# Minibinder variants against a Pseudoalteromonas DUF2141 protein

The target is a DUF2141 domain-containing protein from Pseudoalteromonas.

Target sequence: MRHKLIKLSTLGMILMATKSAAANNVQIKITNIDTNRPGQIMVMLFEQEGFPVKHDKALQTQFYSPTEASLLVEFTTTKKELAIKVLHDEDNSQKTSKNWTGIIPSEGLGFSNGARISWRGPPKFHDAKLSLADIQSPISISISYP

Starting binder sequence: DDDADADPEQLAALLRLLRRLFPAFEDFLEEAGPEADEDEAEYFFWFAISELRRFGRRYPGVSRRVIARRFRRFRRRAMDALRRFRRAQ

A model of the two together, with the target as the first chain:
């Protein structure tokens, strides 16, 4: 798919015949959703800044009900490299919580590119990074619960 | 005392796991660097809970209540270590 050249002003837009930045449609298949848990599925797109802990730094965030074991979701973006975080936010805090509500709290987490939580903590951006020019849609992300 | 009801060998295994998790947490802080905070530490606790749940499935001679109580103690120690780490930055 190809975007049209956009003319915005007399600022010299007519002087350059460069390729328009194309918005990519990114399809994500989220799997292993526990439908017996309350709350919502957050799907967050990041560049390096803030990934994966600072949710207010996400470029886009979408919310879905956890009513099926898998979801197919879509984003549109002009970025070339992204990482994706999926969070099953059971108490609508919009944070990766919680220590102990009740016995052992455990919100589900999923990351792009097969990245996982380890003793080193959350994955780094380079571990989860996708190059959108090189990937095949849909991207599969499986939620893990601890 | 819930510990008194636990299988002694399995309780010892729990304590060994927790003893390994603490230096792992200290290593996590060093790798996370000066920006380490409570939100980031929750991801280590996510990992620790995953390990402790695996332990509980493997070792039924230690109750979930004992595991949870020992994890709460570990978490308090870990949060104290985080505060000390941040002051040293």
């Amino acid at each position: 798919m190809r975007h049209k050249l956009i003319k915005l002003s007399t600022l010299g837009m007519i002087l350059m015949a460069t390729k328009s930045a194309a918005a990519n449609n990114v399809q994500i298949k989220i799997t292993n959703i526990d439908t017996n848990r309350p709350g919502q599925i957050m799907v967050m797109l990041f560049e390096q800044e803030g990934f994966p802990v600072k949710h207010d730094k996400a470029l886009q965030t979408q919310f879905y009900s956890p009513t099926e074991a898998s979801l197919l979701v879509e984003f549109t973006t002009t970025k070339k490299e992204l990482a994706i975080k999926v969070l099953h936010d059971e108490d609508n805090s919009q944070k990766t919580s919680k220590n102990w509500t009740g016995i052992i709290p455990s919100e589900g987490l999923g990351f792009s590119n097969g990245a996982r939580i380890s003793w080193r903590g959350p994955p780094k951006f380079h571990d989860a990074k996708l190059s959108l020019a090189d990937i095949q849609s849909p991207i599969s992300i499986s939620i893990s619960y601890p | 005392d819930d510990d008194a009801d636990a299988d002694p060998e399995q309780l010892a295994a729990l304590l060994r796991l927790l003893r390994r998790l603490f230096p792992a947490f200290e290593d996590f802080l060093e790798e996370a660097g000066p920006e380490a905070d409570e939100d980031e530490a929750e991801y280590f606790f996510w990992f620790a809970i995953s390990e402790l749940r695996r332990f509980g499935r493997r070792y039924p001679g230690v109750s979930r209540r004992v595991i949870a109580r020992r994890f709460r103690r570990f978490r308090r120690r870990a949060m104290d270590a985080l505060r000390r780490f941040r002051r040293a930055q």

All structures and effects on binding come from a structure prediction model, so they are presumably sensible estimates, but none is a measurement.

## 1. Phe47Asp

What happens when Phe47, in helix 2 of the starting binder, becomes aspartate?

Result: The variant is far less likely to bind, by the model. Phe47 rests against the target's Ser118 and Trp119, whereas with Asp47 the binder cannot be placed reliably. A short, charged side chain is probably a poor partner for the tryptophan ring. The starting design remains the template, meaning the best design so far and the basis for the next variant.

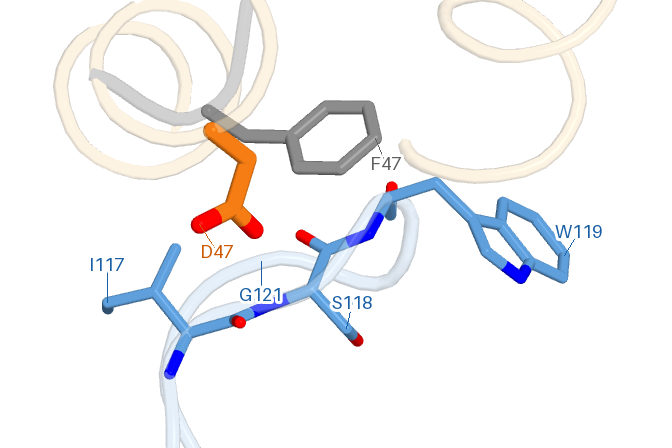
Phe47Asp overlaid on the earlier design's pose near Ser118 and Trp119, with the old side chain gray, the new one orange and target residues blue. Dashes in these pictures mark polar contacts in a single prediction; the discussion ignores those that don't recur across predictions.

## 2. Glu40Asp and Arg64Gln

How does the binder fare with Glu40Asp in helix 2 and Arg64Gln in helix 3?

Result: It underperforms the template in silico. Glu40 only grazes the target's Val53 and Pro122, and the shorter Asp40 keeps no stable contact. Position 64 has none before or after. New contacts appear elsewhere, including a salt bridge from binder Asp39 to target Lys98, so the contacts do not readily explain the decline. Neither mutation is kept.

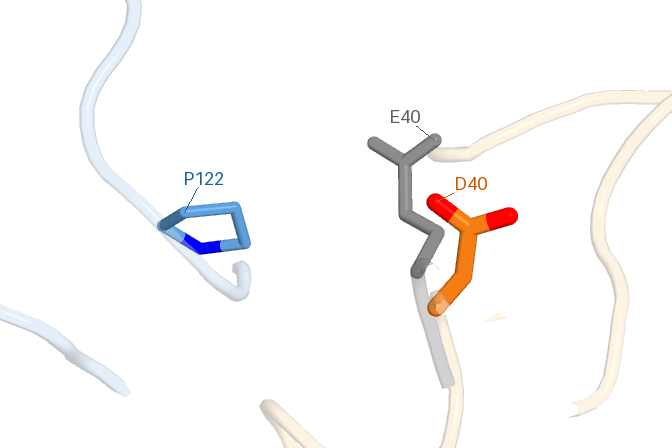
Glu40Asp beside the target's Pro122.

## 3. Glu40Tyr

What if the binder's Glu40 becomes tyrosine instead?

Result: By the model, this variant is more likely to bind. Where glutamate hardly reaches the target's Val53 and Pro122, tyrosine settles against both. These nonpolar loop residues probably suit a broad ring better than a carboxylate. Glu40Tyr enters the template.

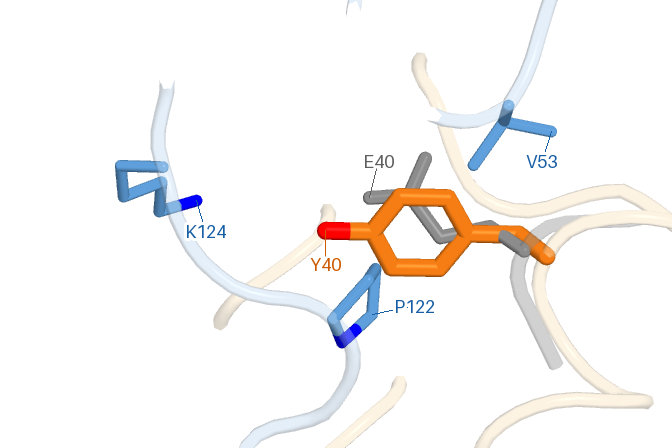
Glu40Tyr with target residues Val53, Pro122 and Lys124.

## 4. Phe28Lys

What is the effect of lysine in place of Phe28, in the binder's first helix?

Result: The variant underperforms by a wide margin in silico. Phe28 lies against the target's Arg120 and Gly121. Lysine still touches Arg120 and hydrogen-bonds to its backbone, but gives up Gly121. The salt bridge from binder Glu31 to Arg120 also disappears, as does the contact of binder Tyr40 with target Val53. The added positive charge may disturb that salt bridge, and a flexible chain may cover the loop less well than a ring. Phe28 stays.

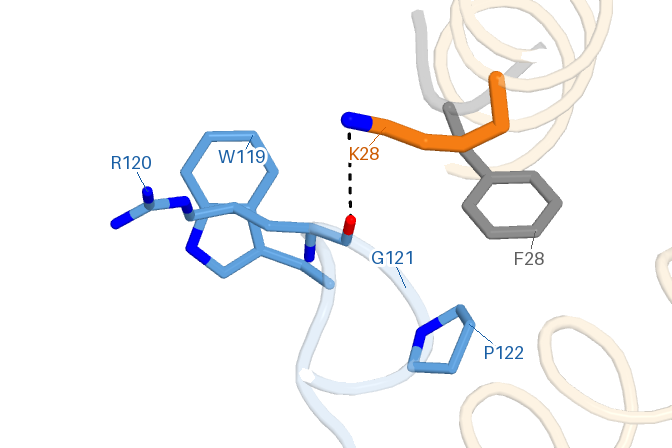
Phe28Lys beside the target stretch from Trp119 to Pro122.

## 5. Trp46Tyr

How does exchanging one aromatic for another, Trp46Tyr in helix 2, affect the binder?

Result: Binding becomes less likely, by the model. Trp46 spans the target's Leu109, Ile117, Ser144, Tyr145 and Pro146 and hydrogen-bonds to the backbone of Glu107. Tyrosine retains Leu109, Ile117 and Pro146 and adds Pro105, but loses Tyr145 and moves its hydrogen bond to the Ser144 backbone. The larger indole seems to fit this broad site better, and the template keeps it.

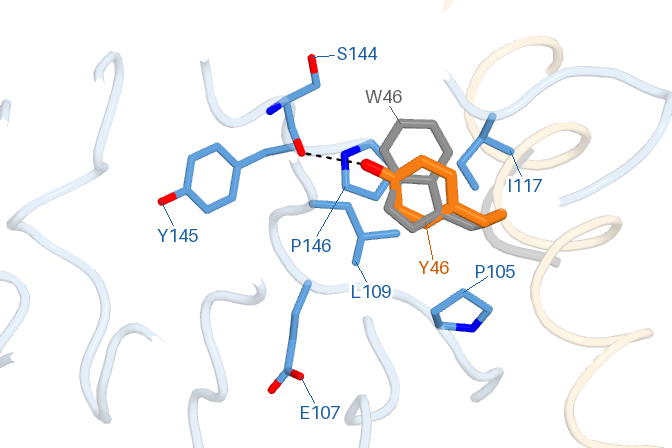
Trp46Tyr among target residues including Glu107, Leu109, Ile117, Ser144 and Tyr145.

## 6. Ala24Leu

What follows when Ala24, in binder helix 1, grows into leucine?

Result: This variant far outperforms the template in silico. Alanine just brushes the target's Trp119, while leucine packs against it. Binder Asp27 also gains contact with Trp119, and binder Tyr43 with target Gly121. The longer nonpolar side chain probably covers more of the tryptophan and helps its neighbors settle onto the loop. Ala24Leu is carried forward alongside Glu40Tyr.

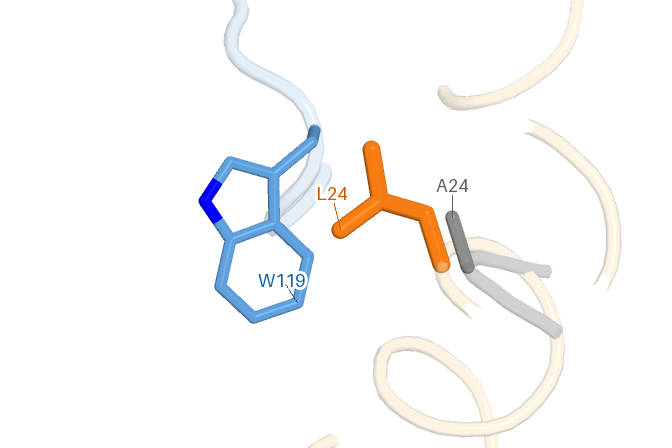
Ala24Leu next to the target's Trp119.

## 7. Arg64Leu

What does leucine do in place of Arg64, in the binder's third helix?

Result: The variant is about as likely to bind as the template, by the model. Arginine has no lasting contact with the target, and leucine only skims its Ile104, apparently too lightly to matter. The template is unchanged.

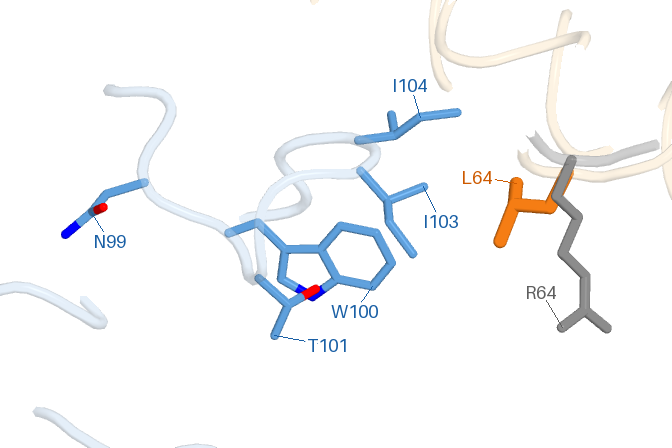
Arg64Leu near target residues Trp100, Ile103 and Ile104.

## 8. Leu52Arg

How does the binder respond to Leu52Arg in helix 2?

Result: It underperforms in silico. Leu52 makes no consistent contact with the target, whereas arginine reaches the target's Ile104, so the contacts alone do not account for the loss. One possibility is that leucine supports the binder's own fold. Leu52 is retained.

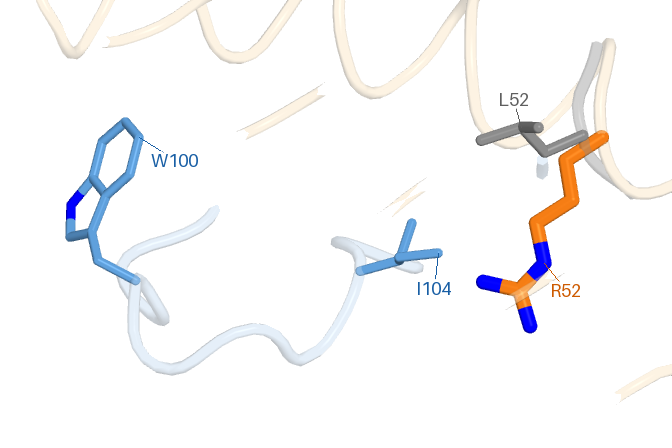
Leu52Arg with the target's Trp100 and Ile104.

## 9. Leu24Tyr

What if the binder's Leu24 gives way to tyrosine?

Result: The model rates the variant much less likely to bind. Both side chains lie against the target's Trp119, but with tyrosine, binder Tyr43 loses target Gly121 and binder Ile49 loses target Ile104. The bulkier, stiffer ring may shift how the binder sits, costing contacts along helix 2. Leucine stays.

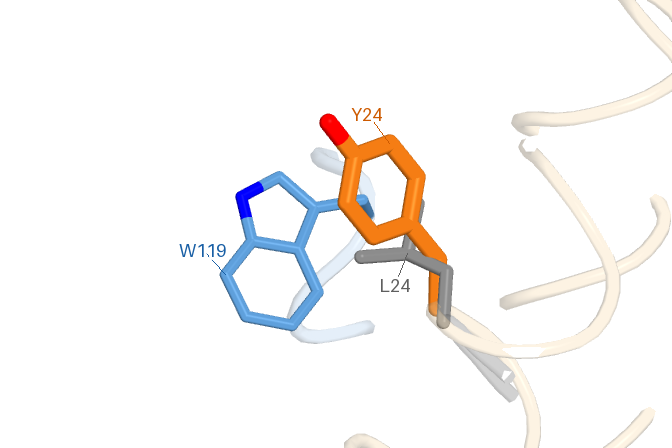
Leu24Tyr beside target Trp119.

## 10. Tyr43Ala

What comes of placing alanine at Tyr43, in binder helix 2?

Result: In silico, the variant underperforms heavily. Tyr43 touches the target's Val53, Leu109, Ile117, Gly121 and Pro122 and hydrogen-bonds to Lys85, on a strand. Alanine keeps only Pro122. Binder Asp39 picks up Val53, but helix 1 loses packing against the target's Trp119 and Arg120. Tyrosine thus appears to anchor the wider interface, with its ring on a nonpolar patch and its hydroxyl meeting a polar partner. The template keeps Tyr43.

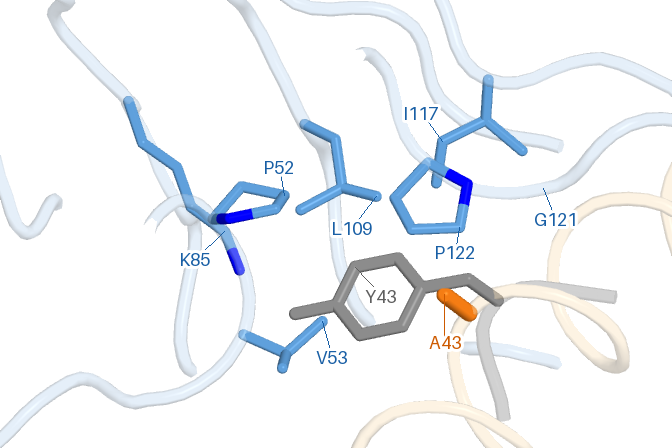
Tyr43Ala among target residues including Val53, Lys85, Leu109, Ile117 and Pro122.

## 11. Arg53Lys

How does lysine compare with the binder's Arg53, in helix 2?

Result: The two perform about equally in silico. Each rests on the target's last residue, Pro146, and hydrogen-bonds to its backbone. Each also holds a positive charge close to the target's Arg37. The swap seems to preserve both the attraction and the possible repulsion, and it is not adopted.

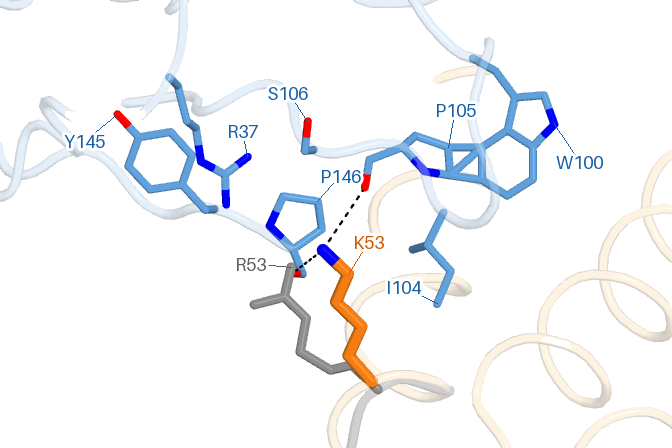
Arg53Lys near the target's Arg37, Tyr145 and Pro146.

## 12. Leu52Pro

What happens with proline in place of the binder's Leu52?

Result: Binding is far less likely, by the model. Although Leu52 has no regular partner on the target, the proline variant yields no dependable bound arrangement. Proline lacks the backbone hydrogen used in helical hydrogen bonds, so it probably distorts helix 2, which carries much of the interface. The template stands.

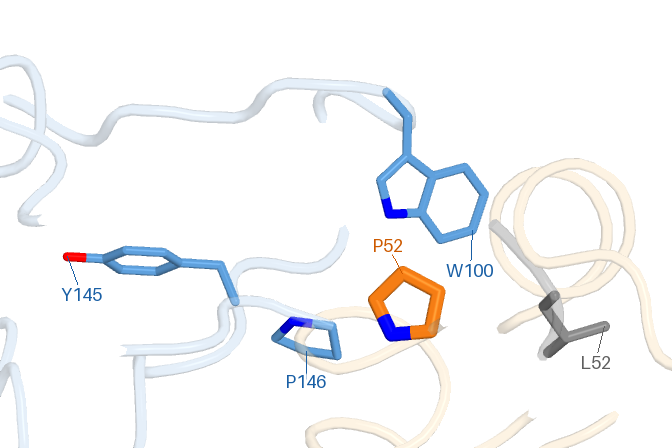
Leu52Pro overlaid on the earlier design's pose, with target residues Trp100, Tyr145 and Pro146.

## 13. Leu24Asp and Phe47Pro

What do Leu24Asp in helix 1 and Phe47Pro in helix 2 do to the binder together?

Result: The pair underperforms the template in silico. Asp24 loses leucine's hold on the target's Trp119, while Pro47 keeps Trp119 and trades target Ser118 for Ile117. Binder Leu21, Ala48 and Glu51 now meet Trp119, but binder Asp27, Tyr43 and Ile49 each lose a contact. This suggests a rearranged interface that compensates only in part. The effects of the two mutations cannot be separated, and neither is kept.

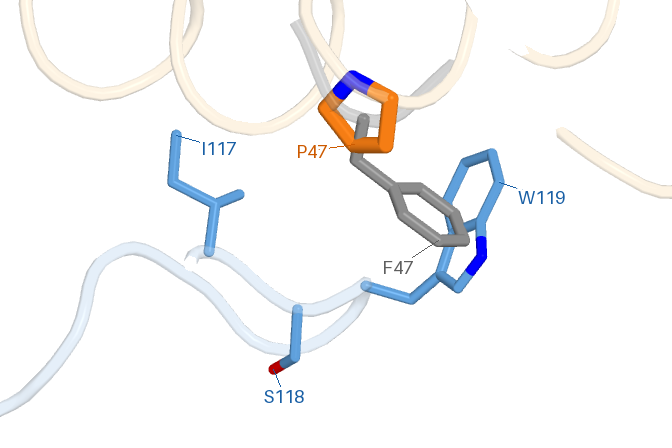
Phe47Pro with the target's Ile117, Ser118 and Trp119.

## 14. Arg64Val

How does valine fare at the binder's position 64?

Result: The variant is roughly level with the template in silico. Neither arginine nor valine engages the target steadily from this spot in helix 3, which may be why losing the charge matters so little. Arg64 remains.

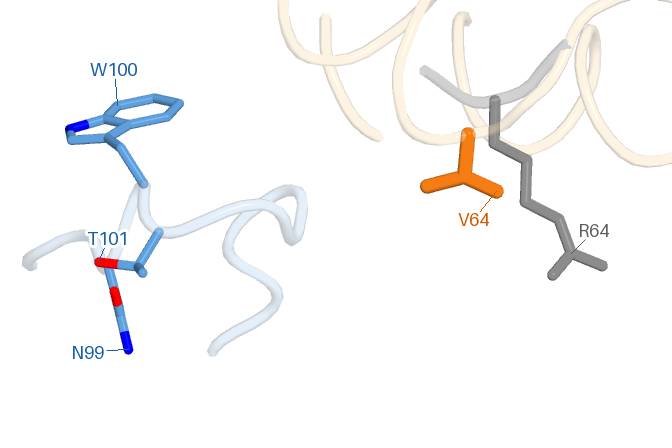
Arg64Val near target residues Asn99, Trp100 and Thr101.

## 15. Arg64Thr

What about threonine, similar to valine in shape but polar, in place of Arg64?

Result: By the model, the likelihood of binding is essentially unchanged. Like arginine, threonine finds no stable partner on the target, despite its hydroxyl group. The mutation is left out.

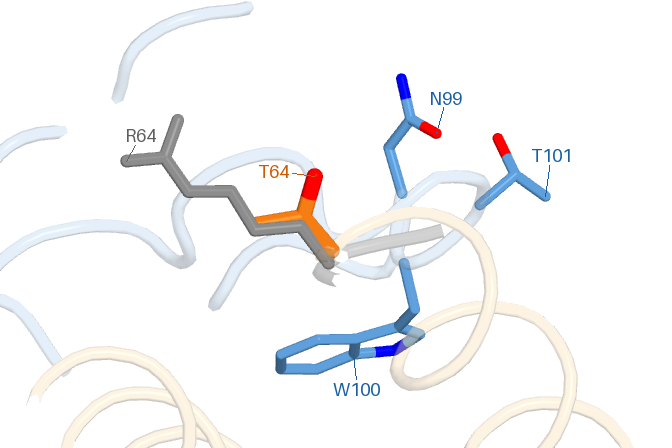
Arg64Thr with the target's Asn99, Trp100 and Thr101.

## 16. Asp27Arg and Arg53Asn

What is the outcome of pairing Asp27Arg in binder helix 1 with Arg53Asn in helix 2?

Result: The variant outperforms the template in silico. Asn53 preserves the packing and backbone hydrogen bond with the target's Pro146 while removing a positive charge near the target's Arg37. Arg27 lies against target Trp119, as aspartate does, but brings a like charge close to target Arg120. Reduced repulsion at position 53 is a plausible explanation, though neither mutation is tested alone. Both enter the template.

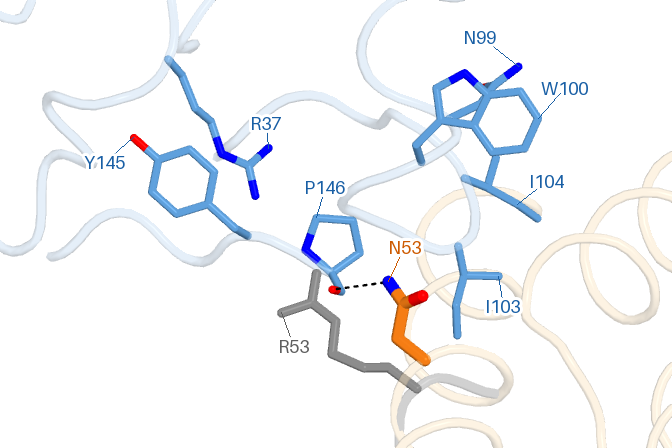
Arg53Asn near target residues Arg37, Tyr145 and Pro146.

## 17. Ala36Val and Asp39Glu

How does the binder do with Ala36Val, in the loop before helix 2, and Asp39Glu, within that helix?

Result: It is about as likely to bind as the template, by the model. Position 36 has no persistent target contact in either form. Asp39 scarcely meets the target's Val53, whereas the longer Glu39 packs against it and forms a salt bridge with target Lys54. Meanwhile, binder Glu35 loses its salt bridge to target Lys124, so gains and losses may cancel. Neither mutation is carried forward.

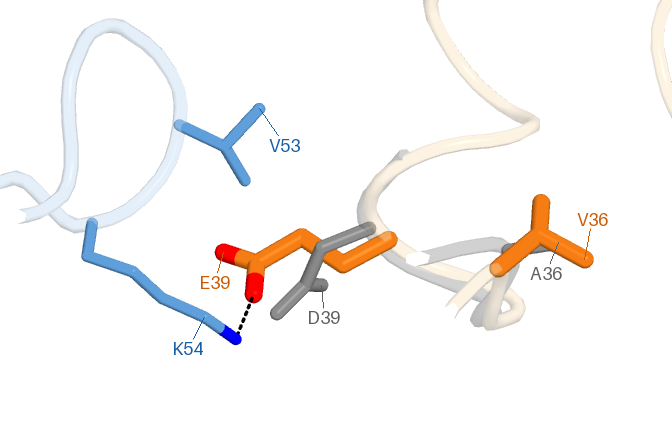
Asp39Glu and Ala36Val with the target's Val53 and Lys54.

## The overall best design

The best design is variant 16, which carries Ala24Leu, Asp27Arg, Glu40Tyr and Arg53Asn. It far outperforms the starting binder in silico, and its interface is predicted with confidence.

Final sequence: DDDADADPEQLAALLRLLRRLFPLFERFLEEAGPEADEDYAEYFFWFAISELNRFGRRYPGVSRRVIARRFRRFRRRAMDALRRFRRAQ

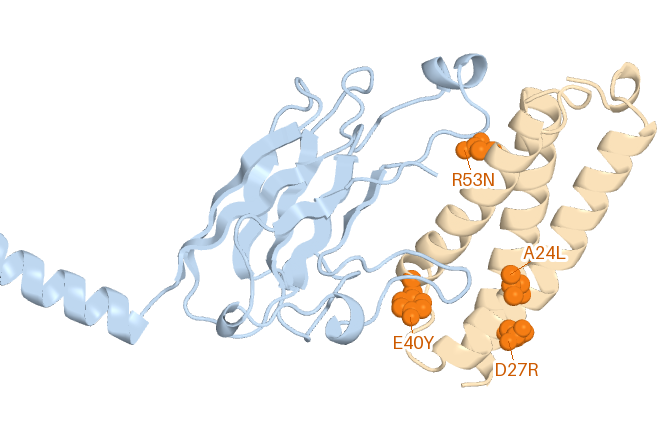
The whole final complex, with the target pale blue, the binder pale orange and the side chains that differ from the start as orange spheres.

## What does this target want from a binder?

The predictions favor an aromatic face on binder helix 2. Tyr43 and Trp46 cover the target's nonpolar surface around Leu109 and Ile117, each adding a hydrogen bond. Tyr40 extends that face over target Val53 and Pro122 and, in the final design, hydrogen-bonds to target Lys124.

They also favor nonpolar cover for the target loop around Trp119, supplied by the binder's Phe28, Phe47 and Leu24. Size appears to matter at position 24, where leucine does much better than either alanine or tyrosine.

Around this core, the binder's acidic Glu31, Glu35 and Asp37 pair with the target's Arg120, Lys124 and Lys54, respectively, although no variant tests them directly. At binder position 53, the preferred design has a neutral hydrogen-bond donor for the backbone of target Pro146, a choice supported only in combination with Arg27.

The predictions argue against shrinking the binder's Tyr43 or Trp46, putting charges in place of Phe28 or Phe47, and introducing proline into helix 2. Leu52 is best retained even without a steady target contact, while position 64 tolerates several side chains and gains from none of those tried.